The target was archaeal elongation factor 1-beta.

Target sequence: MGRVLVTLKILPDGVESNLDELTEKLKNLDVGKFNSIEKEPIAFGLVALKPSYVVEDSGGVSDLLEEKAREIAGVKAAEVVDATLV

Starting nanobody, numbered sequentially along the chain: QVQLQESGGGLVQAGGSLRLSCAASGSTFGIFAMGWYRQAPGKEREFVAAIFESGETQYADSVKGRFTISRDNAKNTVYLQMNSLKPEDTAVYYCAVLIVDNGPHFYWGQGTQVTVSS

Computed backbone of the complex, before any changes:
Amino acid sequence: MGRVLVTLKILPDGVESNLDELTEKLKNLDVGKFNSIEKEPIAFGLVALKPSYVVEDSGGVSDLLEEKAREIAGVKAAEVVDATLV
Amino acid sequence: QVQLQESGGGLVQAGGSLRLSCAASGSTFGIFAMGWYRQAPGKEREFVAAIFESGETQYADSVKGRFTISRDNAKNTVYLQMNSLKPEDTAVYYCAVLIVDNGPHFYWGQGTQVTVSS
């Protein structure tokens, strides 16, 4: 069973979102092992968060990550943007 | 695909006012924010103002108190009321839209020239 490094792109629902608080919630998702998180400025003062997680290469794990991320208050959108075997 | 049509630019004397309009058409589902950037000759394009789907607004410090952004959701149209114009406001003003569908997609208009004479 291989492992995959999955990276999400998380859009906060506003420029006033507490990015530190959101970061802590993203580190504590109950899916795989948190690896790293980066900030990516987008537009209009919005900053996306790009957390990555090491997960087992099994079906549906990327969808589960997206679902768990979308459940966090203050998240407007969440999607997988990269998945790399490790 | 989204099309943005700006209007309302022109020549105005310092201290005057202009109202810019921008209508979005095409695949306008998921508009999260609409707003304006501007670019003066020899300078980088800079943020001016934005209005979010929530109704929240953001302004660059250089325009606060002088410019007001608003939107008409039924028409997918954003407006920029520019008062107390200064020569430093001279620029091409670009309408911009942030659409969130599967991820953020950013679209620009062709721009409208605003020239403020002293």

The structures and effects described here were predicted by a structural model, and none was verified by measurement.

The first design, G35R in CDR1, was predicted to bind far worse than the starting nanobody. Gly35 had only grazed the target's Phe44, and with arginine there the binder could not be placed reliably. Several binder side chains already surrounded that ring, so there was probably no room for a long, charged one.

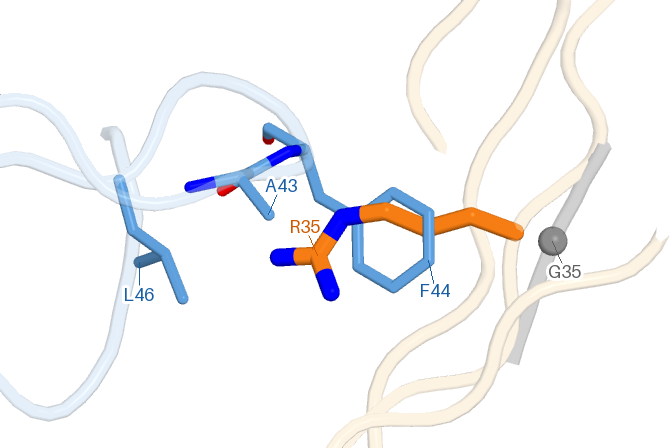
G35R overlaid on the earlier pose near target Ala43, Phe44 and Leu46, with the old residue gray, the new one orange and the target blue. Only one of the repeated predictions is pictured each time, with dashes for its possible hydrogen bonds; the description keeps to bonds found in a majority of the models.

P104I, in CDR3, improved predicted binding and became the parent sequence. The proline had rested against the target's Lys9 and Ile42. Isoleucine kept Lys9 and exchanged Ile42 for Leu11 and Ala77, which suggested that its branched hydrocarbon chain fitted this largely nonpolar patch of the target's strands better.

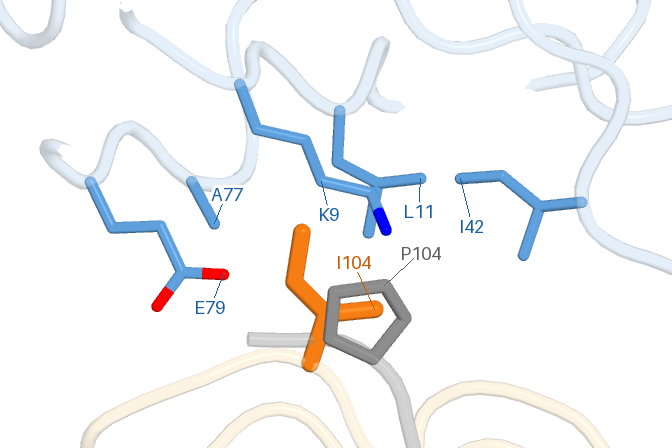
P104I with target Lys9, Leu11, Ile42, Ala77 and Glu79.

A design combining F32L, A50S and E56G scored below the parent sequence. In CDR1, Phe32 had lain across the target's Leu11, Asp13, Leu46 and Lys76, a surface that leucine scarcely reached. In CDR2, Ser50 still met the target's Phe44, and Gly56 removed a negative charge near its Glu16. The missing aromatic ring was a plausible cause, although the mutations were not separated.

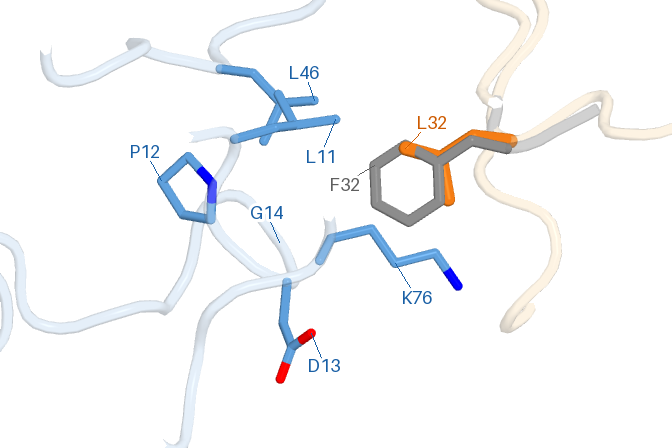
F32L with target Leu11, Asp13, Leu46 and Lys76.

E56I, G103L and I104R together reduced predicted binding. Arg104 made no lasting contact, while Leu103 took over the target's Lys9, Leu11 and Ala77 and also met Glu79. Ile56 merely brushed the target's Val15 and Glu16. Covering the same patch from the neighboring position apparently did not make up for losing Ile104.

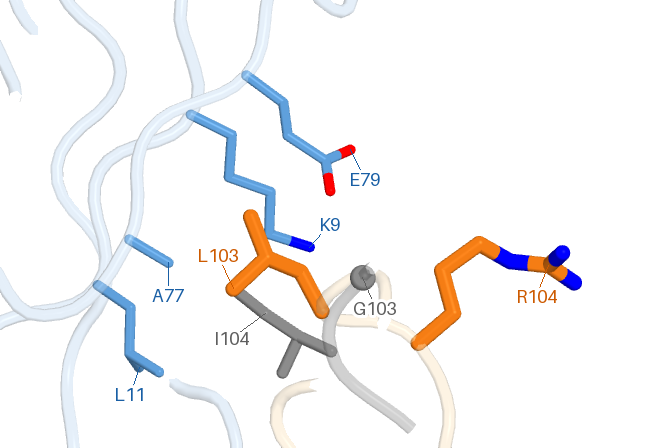
G103L and I104R with target Lys9, Leu11, Ala77 and Glu79, the old binder overlaid on the new pose.

The conservative pair E56D and I104L also gave a predicted loss. Asp56 had no steady partner, and Leu104 retained the target's Leu11 but lost Lys9 and Ala77. Since leucine and isoleucine differ only in branching, shape may have mattered at position 104 as well as hydrophobicity.

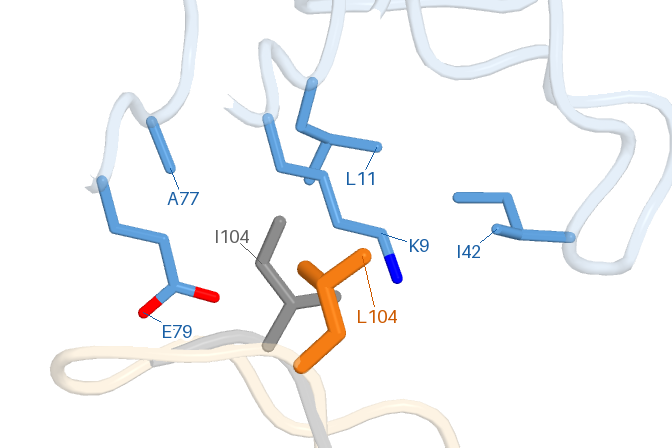
I104L with target Lys9, Leu11, Ile42 and Ala77.

With E53G and F106M, the nanobody was predicted to bind worse. Methionine in CDR3 met the same target residues as Phe106 had, Ala43 and Phe44, whereas glycine in CDR2 gave up the salt bridge from Glu53 to the target's Lys76. The lost charge pair was the more visible explanation, though methionine may also have fitted less well.

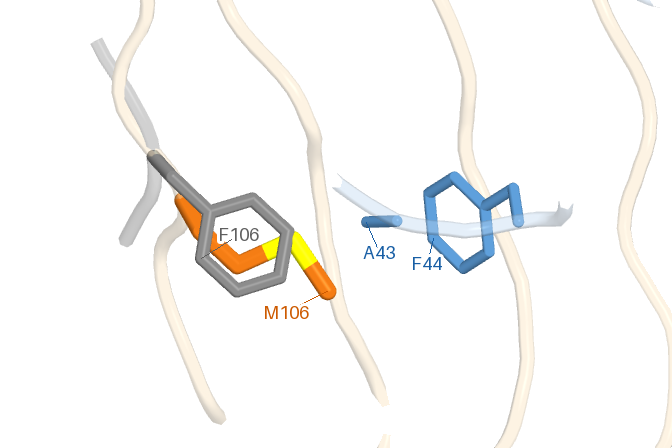
F106M with target Ala43 and Phe44.

F52L, L98N and I104V brought a large predicted loss, and no dependable binding geometry emerged. In the parent sequence, Phe52 of CDR2 had covered the target's Val15 and Leu46, Leu98 of CDR3 had flanked Phe44, and Ile104 had occupied the Leu11 patch. Trimming two hydrophobic side chains while putting a polar amide beside Phe44 probably removed too much nonpolar surface at once.

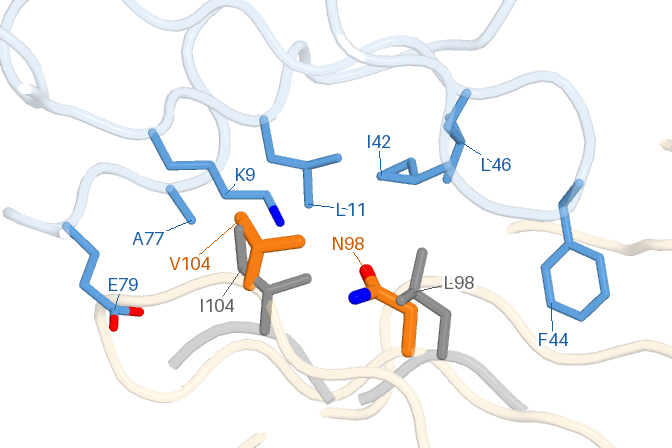
I104V and L98N with target Lys9, Leu11, Phe44, Leu46 and Ala77.

The design carrying F32G and G103R scored far below the parent sequence. Arg103 lay against the target's Glu79, which glycine had hardly reached, but Gly32 left Leu11, Asp13, Leu46 and Lys76 without the ring that had covered them. As with F32L, the result pointed toward a need for a large side chain at position 32.

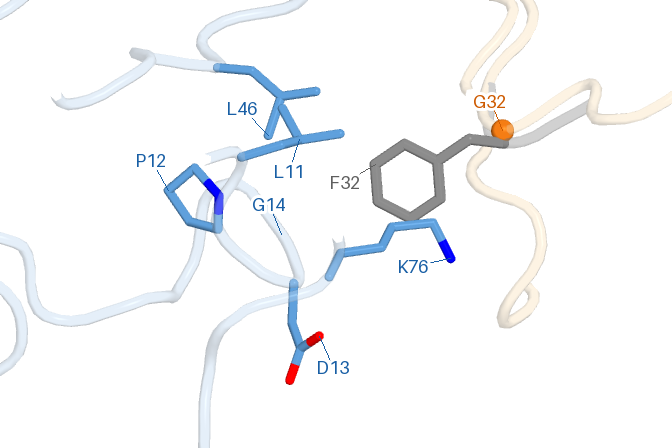
F32G with target Leu11, Asp13, Leu46 and Lys76.

Q58Y with L98I produced a predicted gain, and both mutations joined P104I in the parent sequence. Tyr58 in CDR2 stayed against the target's Val15, although the glutamine's hydrogen bond to Glu16 was lost. Ile98 kept Phe44 and added Ala43. Elsewhere, the binder's Phe52 came onto Phe44 as Phe106 left it, the Ile104 backbone hydrogen-bonded to the target's Glu79, and Glu56 no longer sat near Glu16. A snugger fit around Phe44 seemed likely, but neither mutation could be credited alone.

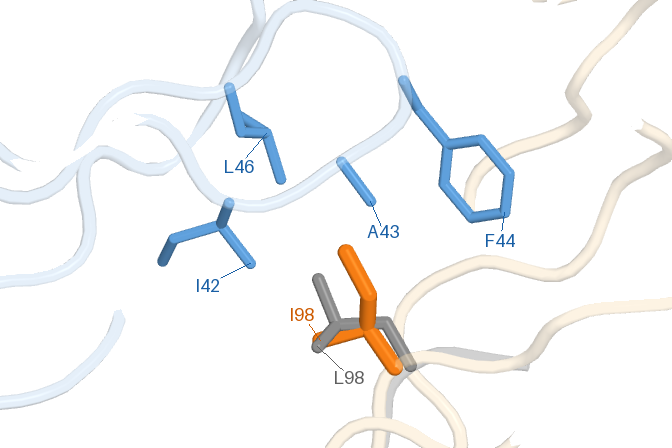
L98I with target Ile42, Ala43, Phe44 and Leu46.

G103R on its own left predicted binding essentially unchanged and was not kept. Where glycine had only skimmed the target's Glu79, arginine lay alongside it and formed a salt bridge. The contacts did not explain the lack of benefit, although a surface charge pair often does little more than repay the cost of displacing water and ordering a flexible side chain.

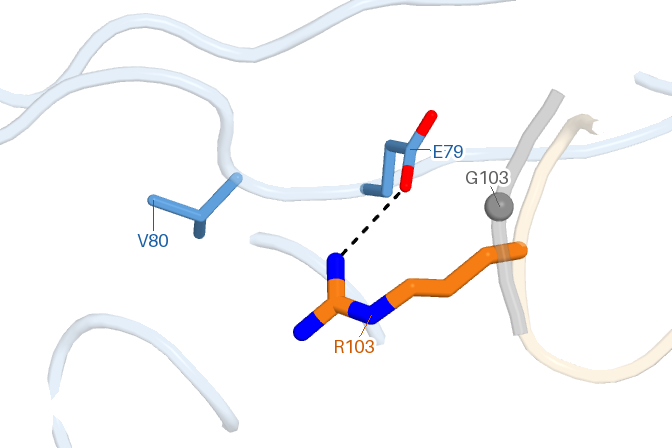
G103R with target Glu79 and Val80.

F52P and I98T were predicted to weaken binding greatly, and the complex could no longer be modelled with confidence. Phe52 had spanned the target's Val15, Phe44 and Leu46, while Ile98 had met Ala43 and Phe44. Both replacements offered less hydrophobic surface around Phe44, and proline may also have distorted CDR2.

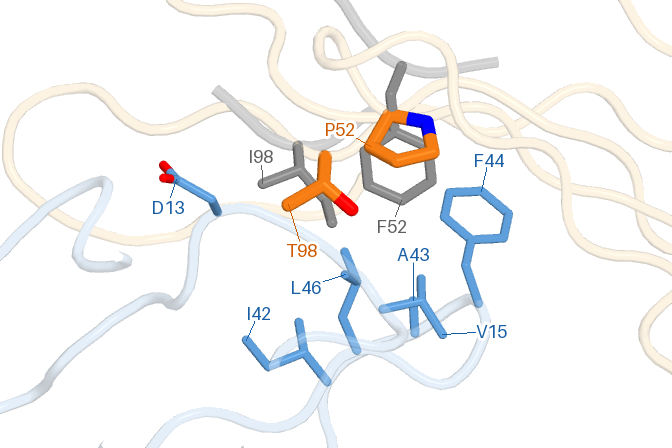
I98T and F52P with target Val15, Ala43, Phe44 and Leu46.

Predicted binding was also sharply reduced by F32K and E53Y, which left the binder's position uncertain. Both original residues had engaged the target's Lys76, Phe32 through its ring and Glu53 through a salt bridge. Removing the acid and introducing a positive charge presumably made this region a poor match for Lys76 and for the nonpolar Leu11 and Leu46.

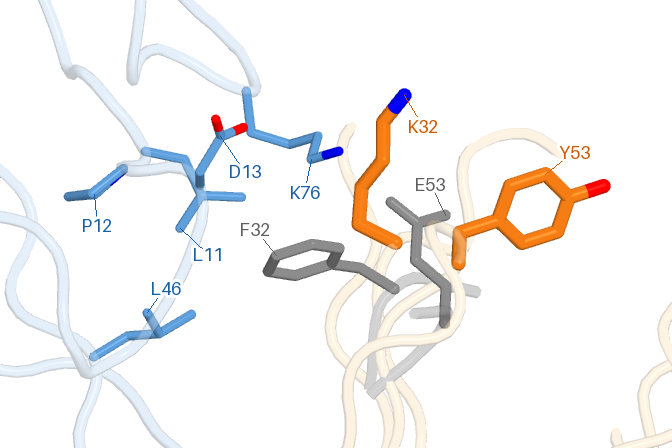
F32K and E53Y with target Leu11, Asp13, Leu46 and Lys76.

The single mutation A50L scored far below the parent sequence. Ala50 had sat directly against the target's Phe44, and the leucine design yielded no trustworthy complex. Serine had preserved that contact earlier, albeit in a lower-scoring design, so the likely problem here was bulk, with leucine taking space that the ring needed.

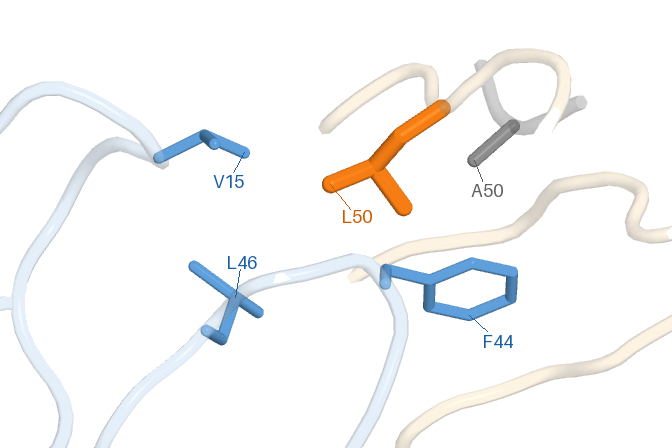
A50L with target Val15, Phe44 and Leu46.

A large predicted loss followed Y58I and I104Q. Ile58 still met the target's Val15, and Gln104 still reached Lys9 and Leu11, but the Ala77 contact and the backbone hydrogen bond to Glu79 disappeared. The binder's Phe52 also slipped off Phe44. A polar amide probably suited the Leu11 patch poorly, though losing the tyrosine ring could have contributed.

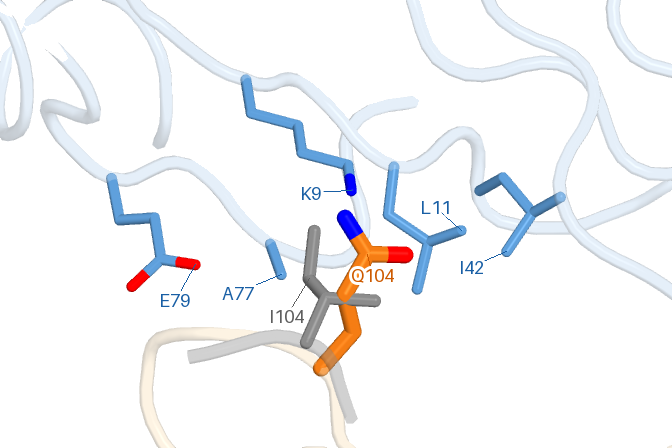
I104Q with target Lys9, Leu11, Ala77 and Glu79.

E56R, G103R and H105R were together predicted to strengthen binding, and all three entered the parent sequence. Glu56 had lacked a stable partner, whereas Arg56 formed a salt bridge with the target's Glu16, which Tyr58 now also contacted and hydrogen-bonded. Arg103 paired with the target's Glu79, and position 105 made no persistent contact before or after. Because G103R alone had been neutral, the interactions around Glu16 were the likeliest source of the gain, although E56R was never tested by itself.

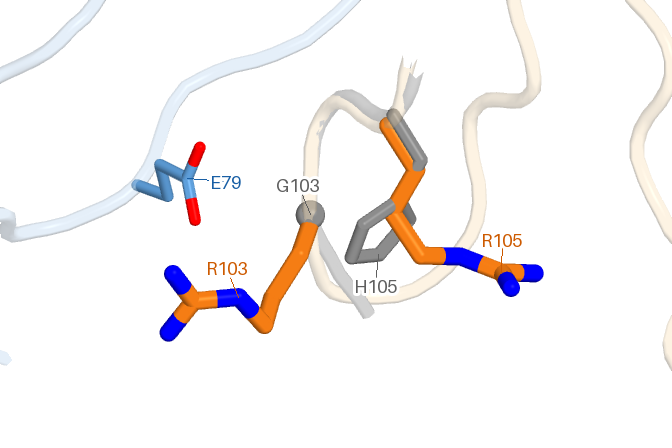
G103R and H105R with target Glu79.

The design with E53D and N102G scored about level with the parent sequence and was not carried forward. Asp53 preserved the salt bridge to the target's Lys76, and Gly102, like the asparagine, only brushed Glu79. The binder's Val100 lost its contact with Lys76. Charge therefore seemed to matter more than length at position 53.

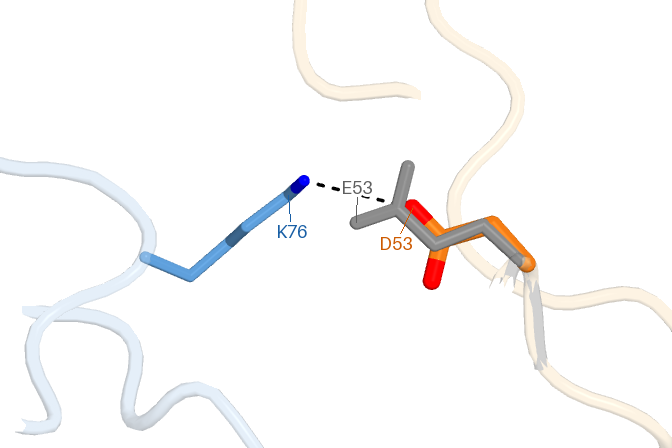
E53D with target Lys76.

The best design overall carried E56R, Q58Y, L98I, G103R, I104 from the early P104I mutation, and H105R. It was predicted to bind far better than the starting nanobody, with a confidently modelled interface.

Final sequence: QVQLQESGGGLVQAGGSLRLSCAASGSTFGIFAMGWYRQAPGKEREFVAAIFESGRTYYADSVKGRFTISRDNAKNTVYLQMNSLKPEDTAVYYCAVIIVDNRIRFYWGQGTQVTVSS

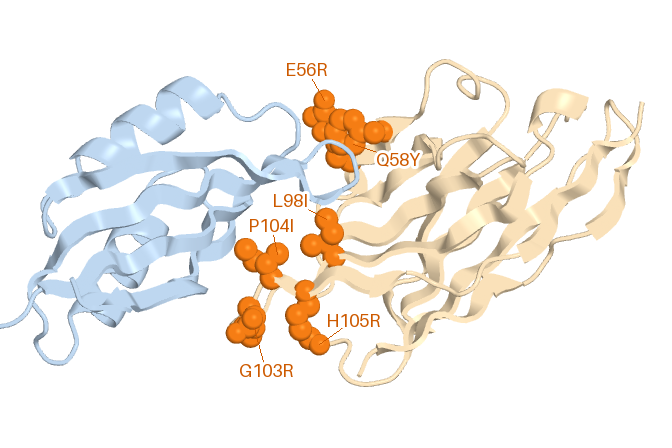
The final complex, with the target pale blue, the binder pale orange and the side chains that differ from the start as orange spheres.

Taken together, the predictions favored a binder that enclosed the target's Phe44 in a close-fitting hydrophobic pocket. The nanobody lined it with Ala33, Tyr37, Phe47, Ala50, Phe52, Ala96 and Ile98, and Tyr37 also hydrogen-bonded to the Phe44 backbone. The better designs kept positions 35 and 50 small and positions 52 and 98 large and nonpolar. Beside the pocket, they had an aromatic ring at 32 over the target's Leu11 and Leu46, and isoleucine at 104 against Lys9, Leu11 and Ala77.

Around that core, the predictions favored complementary charges: an acid at 53 for the target's Lys76, and arginine at 56, accompanied by tyrosine at 58, for Glu16. Arginine at 103 paired with Glu79 but offered no predicted gain alone. The clearest thing to avoid was bulk at 35 or 50, where single mutations caused large predicted losses. Designs with several mutations also argued, less directly, against smaller or polar residues at 32, 52, 98 and 104, and against removing the negative charge at 53.